Q: The binder covers a patch on an Rrf2 family protein from Desulfovibrio: mainly an arginine-rich helix near the N-terminus, another helix bearing a tyrosine, and nearby loops.

The target is: MRFSTRTRYGLRFLLRLAAQPKDSLLQLGQVAREENISSGYLEQIVRALKPLGILRAVRGSGGGYALAKDPSEINMEDVFLHLEGEIAPVRCLTKGRCCQREQQCSTRGFWKELDGHIRGFLQQHTLREIIESEKHSASGGNYVEL

The starting 79-residue minibinder is: GRLVRRFIRAAKIRTARQRRAFYRAFLRSGGSFVAVLRALQRAGVTERDFNAGLDTFEDAEEIKEFERELAREARRELQ

Predicted complex (target, then binder):
């Protein structure tokens, strides 16, 4: 199971928004330059995140984006579903797809349990917790060990 | 180029109408993937398949090279 570049860069975008000083806005051009991704691709990421209601946008000169919610209110299952589109471990668990062998599949129960664990993990985490994990990693790399 | 072919295959862009929509939308929008998605949807490509196309790229550098290839190919195909 491998998550897409949309999910990886979408999560980085959210982390950058969370790192903004209060009342400041993050311009997409700045994100595109700093992450070395195209503006067109970043636009697609922003489009995927808008239905979550977690972005506040200001148009015009000096405009940009900020988080509309505290990071502790931003659930990772919701983020991953919007960025990835589906997170089921096998296709037969994907909504809108039916396996013709569904009722006769001896392994479906196992995959459904695995899917439940993956979703449960994401559901139990917020953007705040990822921010705190990143601070520990960065602090560990920034420690003066001498 | 290689990355455009990879995208086209994974996104299930199969008809001449879909290819024209893909190329035209990319050039006319100045590289907006939202605009490309909407044009492809009107031509019968699903958002799921479009995202599967994007998901073939390993990192930001491949996505940027894909866009450079696409710009070159779209100009040739629409002349």
């Amino acid at each position: 199971m491998r998550f897409s570049t949309r999910t990886r860069y979408g999560l980085r975008f959210l982390l950058r928004l969370a790192a903004q000083p209060k009342d400041s806005l993050l311009q997409l051009g700045q994100v595109a330059r700093e992450e070395n991704i195209s503006s067109g691709y970043l636009e697609q990421i922003v489009r995927a995140l808008k239905p979550l209601g977690i972005l506040r946008a200001v148009r015009g000169s000096g405009g940009g984006y900020a988080l509309a919610k505290d990071p502790s209110e931003i659930n990772m299952e919701d983020v991953f579903l919007h960025l990835e589109g589906e997170i089921a471990p096998v296709r037969c668990l994907t909504k809108g797809r039916c396996c013709q062998r569904e009722q006769q599949c001896s392994t479906r129960g196992f995959w459904k349990e695995l899917d439940g664990h993956i979703r449960g993990f994401l559901q139990q985490h917020t953007l705040r917790e990822i921010i705190e994990s990143e601070k520990h990693s960065a602090s560990g790399g920034n420690y003066v060990e001498l | 180029g290689r990355l455009v072919r990879r995208f086209i295959r994974a996104a299930k862009i199969r008809t001449a109408r879909q290819r024209r929509a893909f190329y035209r939308a990319f050039l006319r929008s100045g590289g907006s993937f939202v605009a490309v998605l909407r044009a492809l949807q009107r031509a019968g490509v699903t958002e799921r398949d479009f995202n599967a196309g994007l998901d073939t790229f390993e990192d930001a550098e491949e996505i940027k090279e894909f866009e450079r290839e696409l710009a070159r190919e779209a100009r040739r195909e629409l002349q």

How do they meet?

A: Binder helix 3 lies against target G40, Y41 and E43, helix 4 reaches R6 and R47, and helix 5 covers Y9 and the N36 to S38 loop. All structures and outcomes here are computed predictions, not measurements. Each design is built from the best so far, called the parent, and compared with it.

Q: Which binds more tightly, the parent or a design with E58Y, A60N and E67S?

A: The parent, by a wide predicted margin. Its E58 forms a salt bridge with target R2, A60 rests on target Y9 and I37, and E67 hydrogen-bonds to target S38. The new design cannot be placed reliably, so its contacts are unknown.

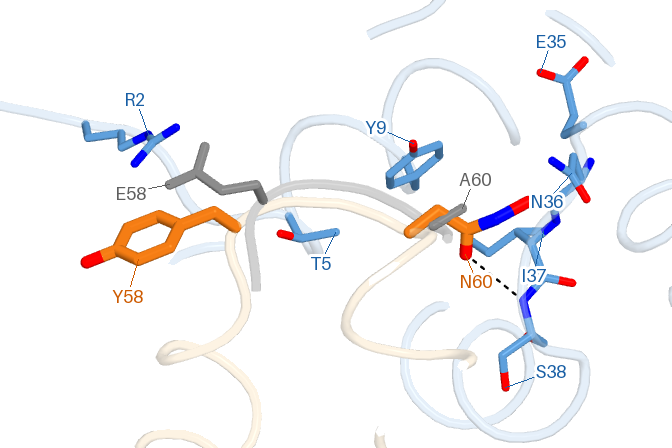
Binder A60N and E58Y, with old side chains gray and new ones orange, near target R2, Y9 and I37 in blue. Throughout, dashed lines are the polar contacts of just the one model drawn; the description keeps to bonds found in a majority of the models.

Q: After F33Y, V34R and I63L, does binding go down?

A: Yes, predicted binding falls. In the parent, F33 and I63 both meet target Y41, while V34 leans on target E43. No dependable arrangement emerges afterward, and no single swap can be blamed.

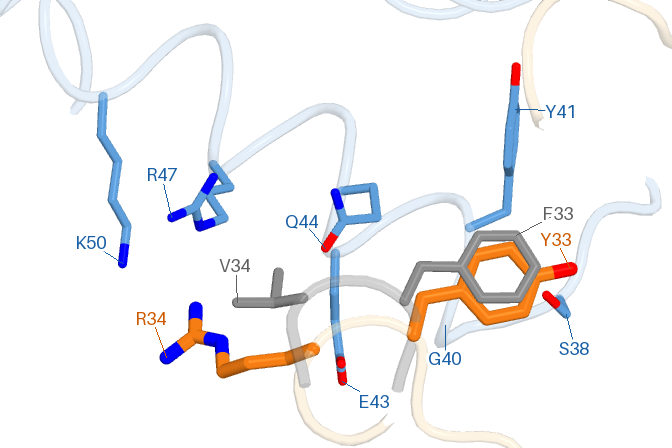
Binder F33Y and V34R near target G40, Y41 and E43.

Q: Do F33Y, A35R and A60V undermine what the parent does well?

A: No, they are predicted to build on it, and this becomes the parent. Y33 keeps target G40 and Y41 and also reaches Q44. V60 covers target Y9 and I37, without alanine's backbone hydrogen bond to Y9. Binder position 35 has no lasting contact either way. Fuller packing may explain the gain, but the swaps share the credit.

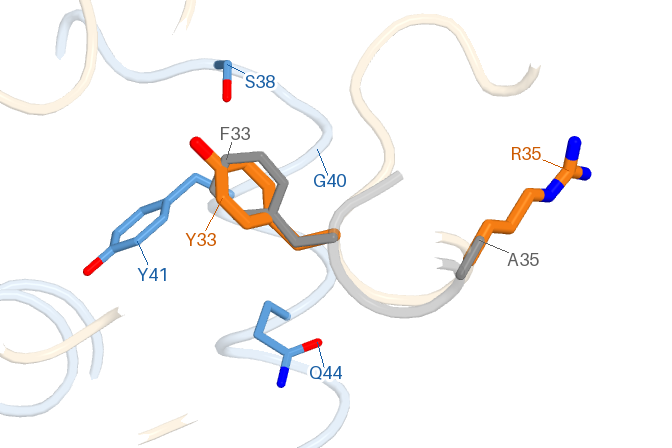
Binder F33Y and A35R with target G40, Y41 and Q44.

Q: Is a design with G31N, N51D and D59W worse at binding?

A: Yes, it is predicted to be far worse. Binder positions 31 and 59 still only graze the target. D51 keeps asparagine's contact with target R6 and adds salt bridges to R6 and R47. That looks favorable, so the contacts do not explain the drop.

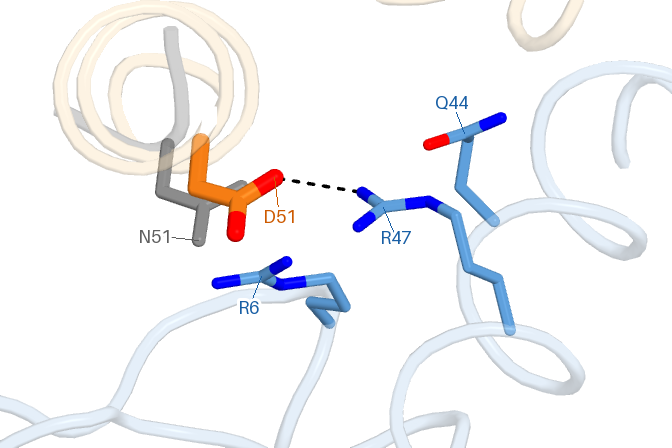
Binder N51D near target R6, Q44 and R47.

Q: With V34R, R48D and V60P, is affinity lost or gained?

A: Predicted affinity is lost. V34 lies against target E43 and R47, whereas R34 merely brushes E43, perhaps repelled by R47. D48 removes a positive charge near target R97 but makes no stable contact, and P60 keeps valine's partners. Binder F57 also leaves target Y41.

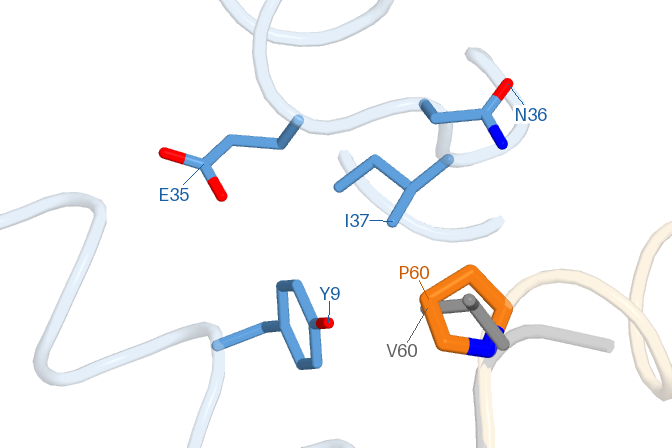
Binder V60P near target Y9 and I37.

Q: What would you anticipate from R20F, L37I and I63M?

A: A steep decline in predicted binding. Binder position 20 stays off the interface, 37 stays marginal, and M63 touches target T5 and Y41 as isoleucine does. Hydrogen bonds appear elsewhere while binder L54 loses target R6 and Q44, leaving the cause unclear.

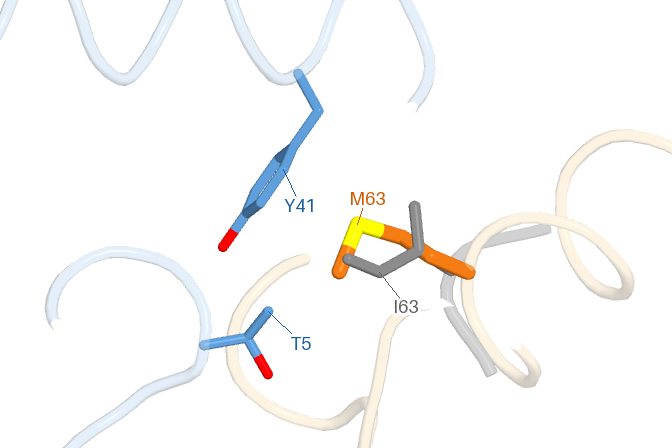
Binder I63M near target T5 and Y41.

Q: Which holds the target more tightly, the parent or a design with V60P, K64R and E77R?

A: The parent is predicted to. R64 replaces packing against target N36 with hydrogen bonds, and binder position 77 stays out of contact. P60 still meets target Y9 and I37, but binder F57 again leaves target Y41, so proline may be altering the nearby backbone.

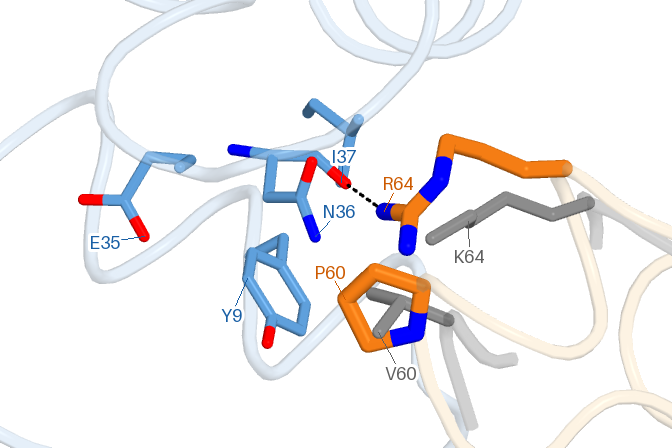
Binder V60P and K64R near target Y9, N36 and I37.

Q: Does binding drop after L54K alone?

A: Yes, predicted binding drops sharply. Leucine nestles against target R6 and Q44, and with lysine there is no trustworthy placement. A positive charge beside R6 is a plausible cause.

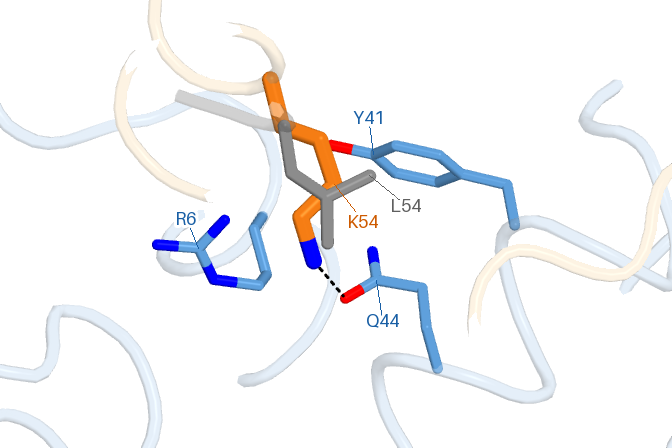
Binder L54K near target R6, Y41 and Q44.

Q: Do E58A, K64E and E67D undermine the parent?

A: Yes, severely, in the prediction. The original side chains meet target R2, N36 and S38, respectively. The new complex is uncertain, though alanine cannot form a salt bridge and aspartate may be too short to reach S38.

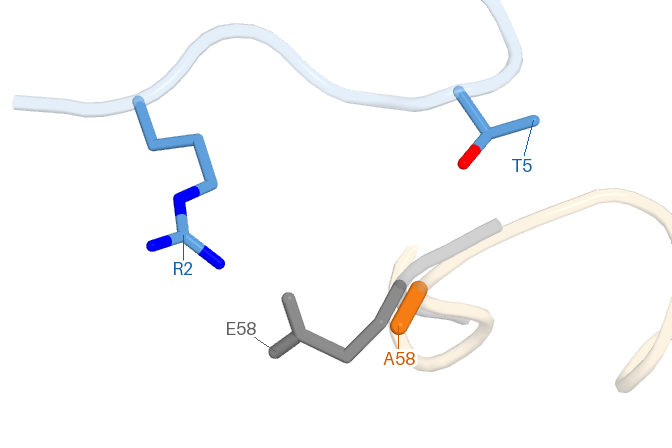
Binder E58A near target R2 and T5.

Q: Is a design with F50N, N51R and E58A a poorer binder?

A: Yes, it is computed to be much poorer, with no clear bound position. In the parent, F50 hardly reaches target Q44 and may mainly support the binder's fold. R51 would bring positive charge toward target R6, and A58 gives up the charge pairing with target R2.

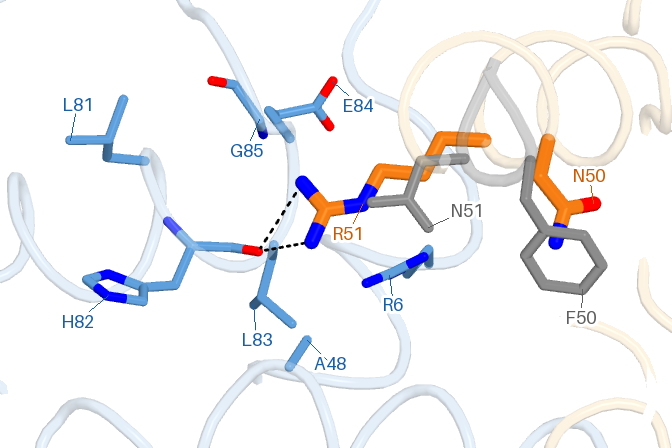
Binder N51R and F50N with target R6 and E84.

Q: Do V34R, N51Y and V60E lose or gain affinity?

A: They lose a great deal of predicted affinity, and the new contacts are unresolved. The parent has V34 on target E43 and R47, N51 on target R6, and V60 on target Y9 and I37. Replacing both valines with charged residues could be costly, but no swap is isolated.

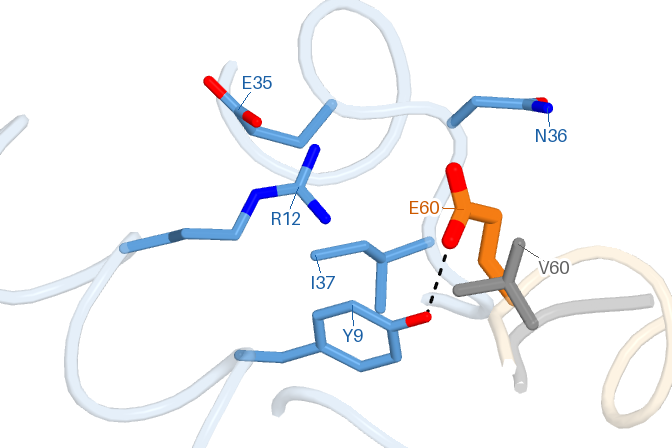
Binder V60E near target Y9, E35 and I37.

Q: What do you expect from I63F alone?

A: A large decline in modelled binding. Isoleucine fits against target T5 and Y41, while the phenylalanine design finds no convincing fit. Both are hydrophobic, which suggests the ring's size or shape is the problem.

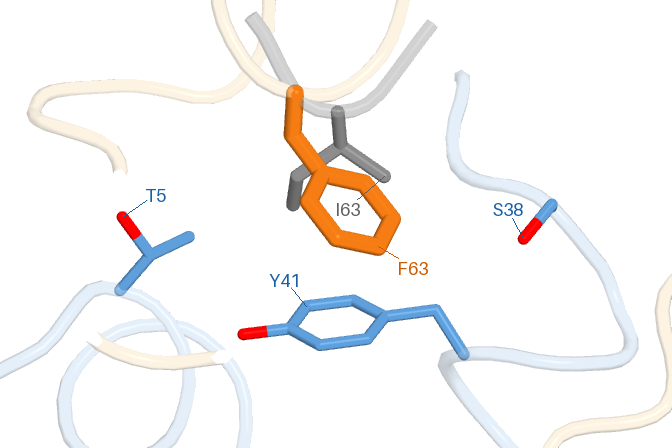
Binder I63F near target T5, S38 and Y41.

Q: Between the parent and a design with N51H, I63Q and E67D, which binds better?

A: The parent is predicted to, by far. The swaps alter the partners of target R6, Y41 and S38, and no reliable complex results. A polar residue at binder position 63 or a shorter reach at 67 could contribute.

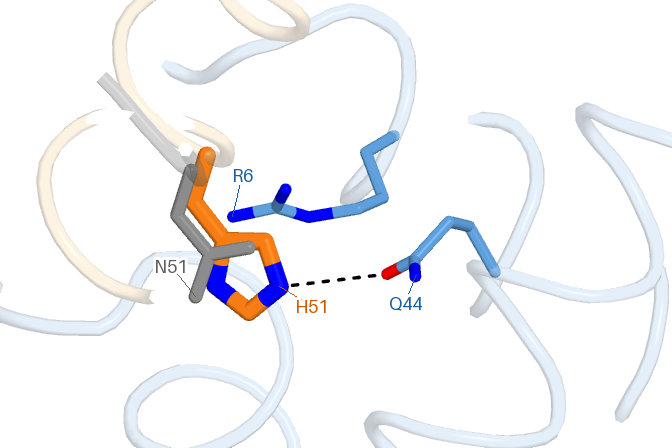
Binder N51H near target R6 and Q44.

Q: After G31Q, Y33H and N51W, does binding weaken?

A: Yes, predicted binding weakens greatly. In the parent, G31 skims target G40, Y33 spans target G40, Y41 and Q44, and N51 meets target R6. The smaller ring at 33 may cover less surface, but the new geometry is too uncertain to tell.

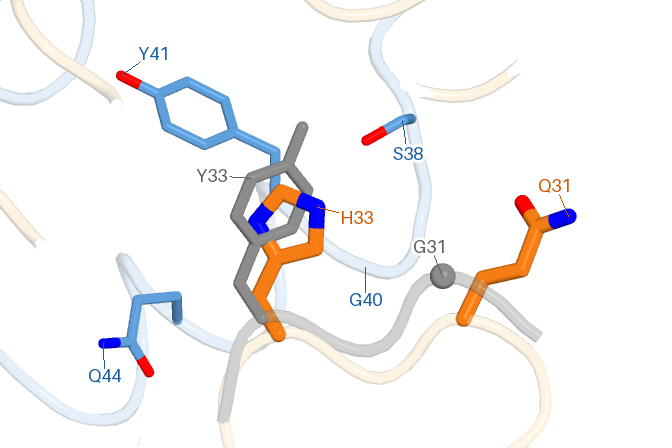
Binder Y33H and G31Q near target G40, Y41 and Q44.

Q: Do V34R, Q41E and K64M erode the parent's hold?

A: Yes, they are predicted to erode it badly, leaving no well-defined interface. Binder Q41 has no regular contact to lose, and K64 rests on target N36. R34 again puts a positive charge near target R47, a recurring suspect that never appears alone.

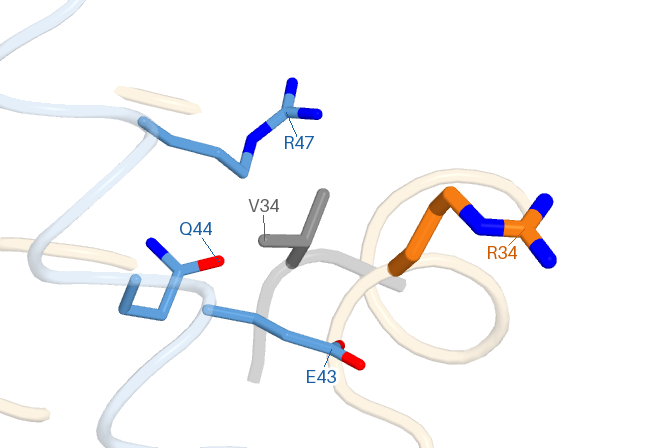
Binder V34R near target E43, Q44 and R47.

Q: Is a design with Y33I, V60M and E67T worse than the parent?

A: Yes, its computed binding is far worse and its placement doubtful. It removes the ring beside target Y41, lengthens the side chain facing target Y9 and I37, and shortens the partner of target S38. Any of these might matter.

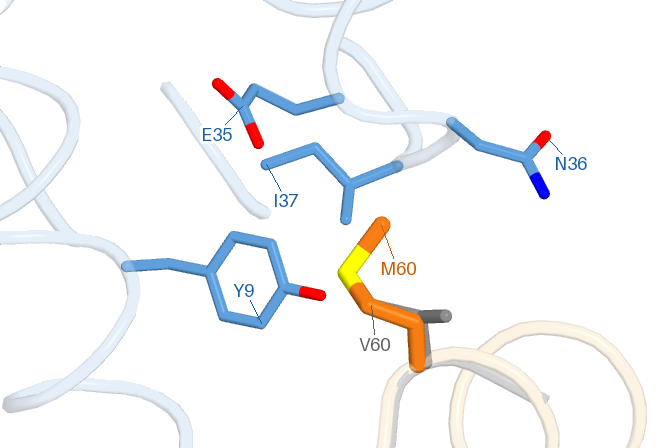
Binder V60M, overlaid on the parent's pose, near target Y9 and I37.

Q: Does N51Y alone lose or gain affinity?

A: It gains predicted affinity and joins the parent. Tyrosine, like asparagine, lies against target R6, and its ring may offer arginine a broader face. Elsewhere, binder V34 picks up target Q44, while L54 trades Q44 for target Y41, which F57 leaves. The earlier loss with N51Y therefore probably involves its companions, V34R and V60E.

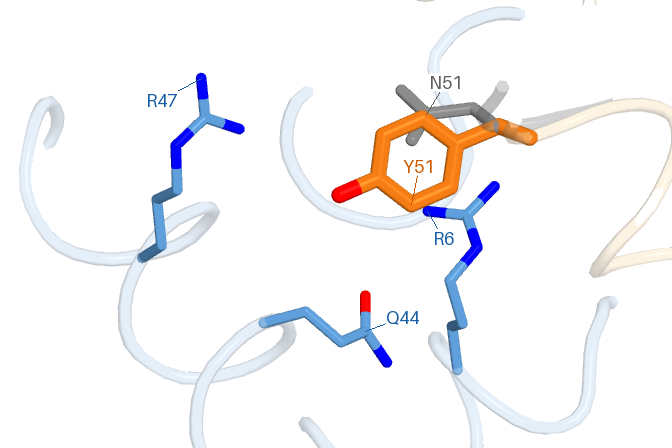
Binder N51Y near target R6, Q44 and R47.

Q: What outcome would you anticipate for L54Q, E58T and K64T?

A: An improvement in predicted binding, so all are carried forward. Q54 keeps leucine's packing on target R6 and adds hydrogen bonds to R6 and Q44, while binder F57 takes over at target Y41. T58 loses the salt bridge to target R2 but keeps a backbone hydrogen bond to R8, and T64 scarcely meets target N36, lysine's hydrogen-bond partner. Binder R48 gains a salt bridge to target E86 as E47 loses its own to target R47. Glutamine's bonds are an appealing explanation, though its effect is not isolated.

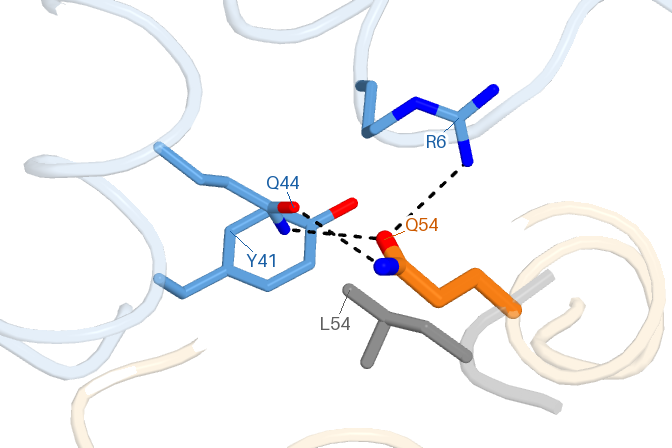
Binder L54Q near target R6, Y41 and Q44.

Q: Which binds more tightly, the E67N design or the parent?

A: The parent, by a large predicted margin. E67 hydrogen-bonds to target S38, and with asparagine the binder has no assured position. Glutamate's reach, its charge or both seem important.

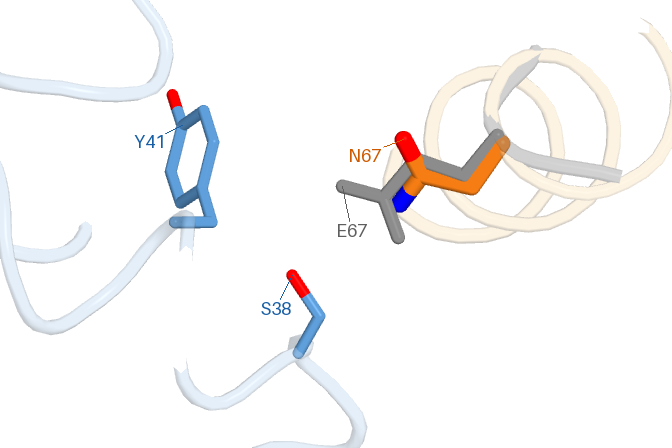
Binder E67N, overlaid on the parent's pose, near target S38 and Y41.

Q: Which design is best overall?

A: The one carrying F33Y, A35R, N51Y, L54Q, E58T, A60V and K64T. It is predicted to bind far better than the start, with a confidently modelled interface.

Its sequence is: GRLVRRFIRAAKIRTARQRRAFYRAFLRSGGSYVRVLRALQRAGVTERDFYAGQDTFTDVEEITEFERELAREARRELQ

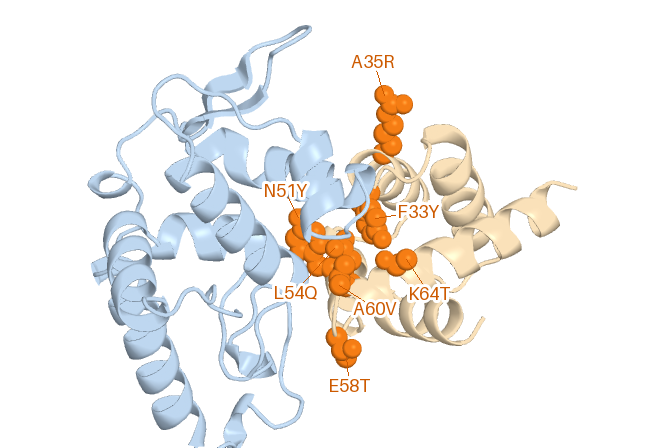
The final complex, with the target pale blue, the binder pale orange and side chains changed from the start as orange spheres.

Q: What does this target want from a binder?

A: Around target Y41, the predictions favor well-fitted aromatic and aliphatic side chains: binder Y33, F57 and I63, with a compact V60 against target N36 and I37. Around target R6, they favor tyrosine at binder position 51, the only gain traced to a single swap, alongside a neutral, hydrogen-bonding Q54 and the retained salt bridge from D55. They also favor keeping a small hydrophobic V34 against target E43, Q44 and R47, and glutamate at 67 for target S38.

The clearest swaps to avoid are L54K, I63F and E67N, each strongly disfavored alone. Arginine at binder position 34 and proline at 60 appear only in losing combinations, which is weaker evidence. Extra salt bridges or hydrogen bonds are not enough by themselves, since several designs gain them and still lose predicted affinity.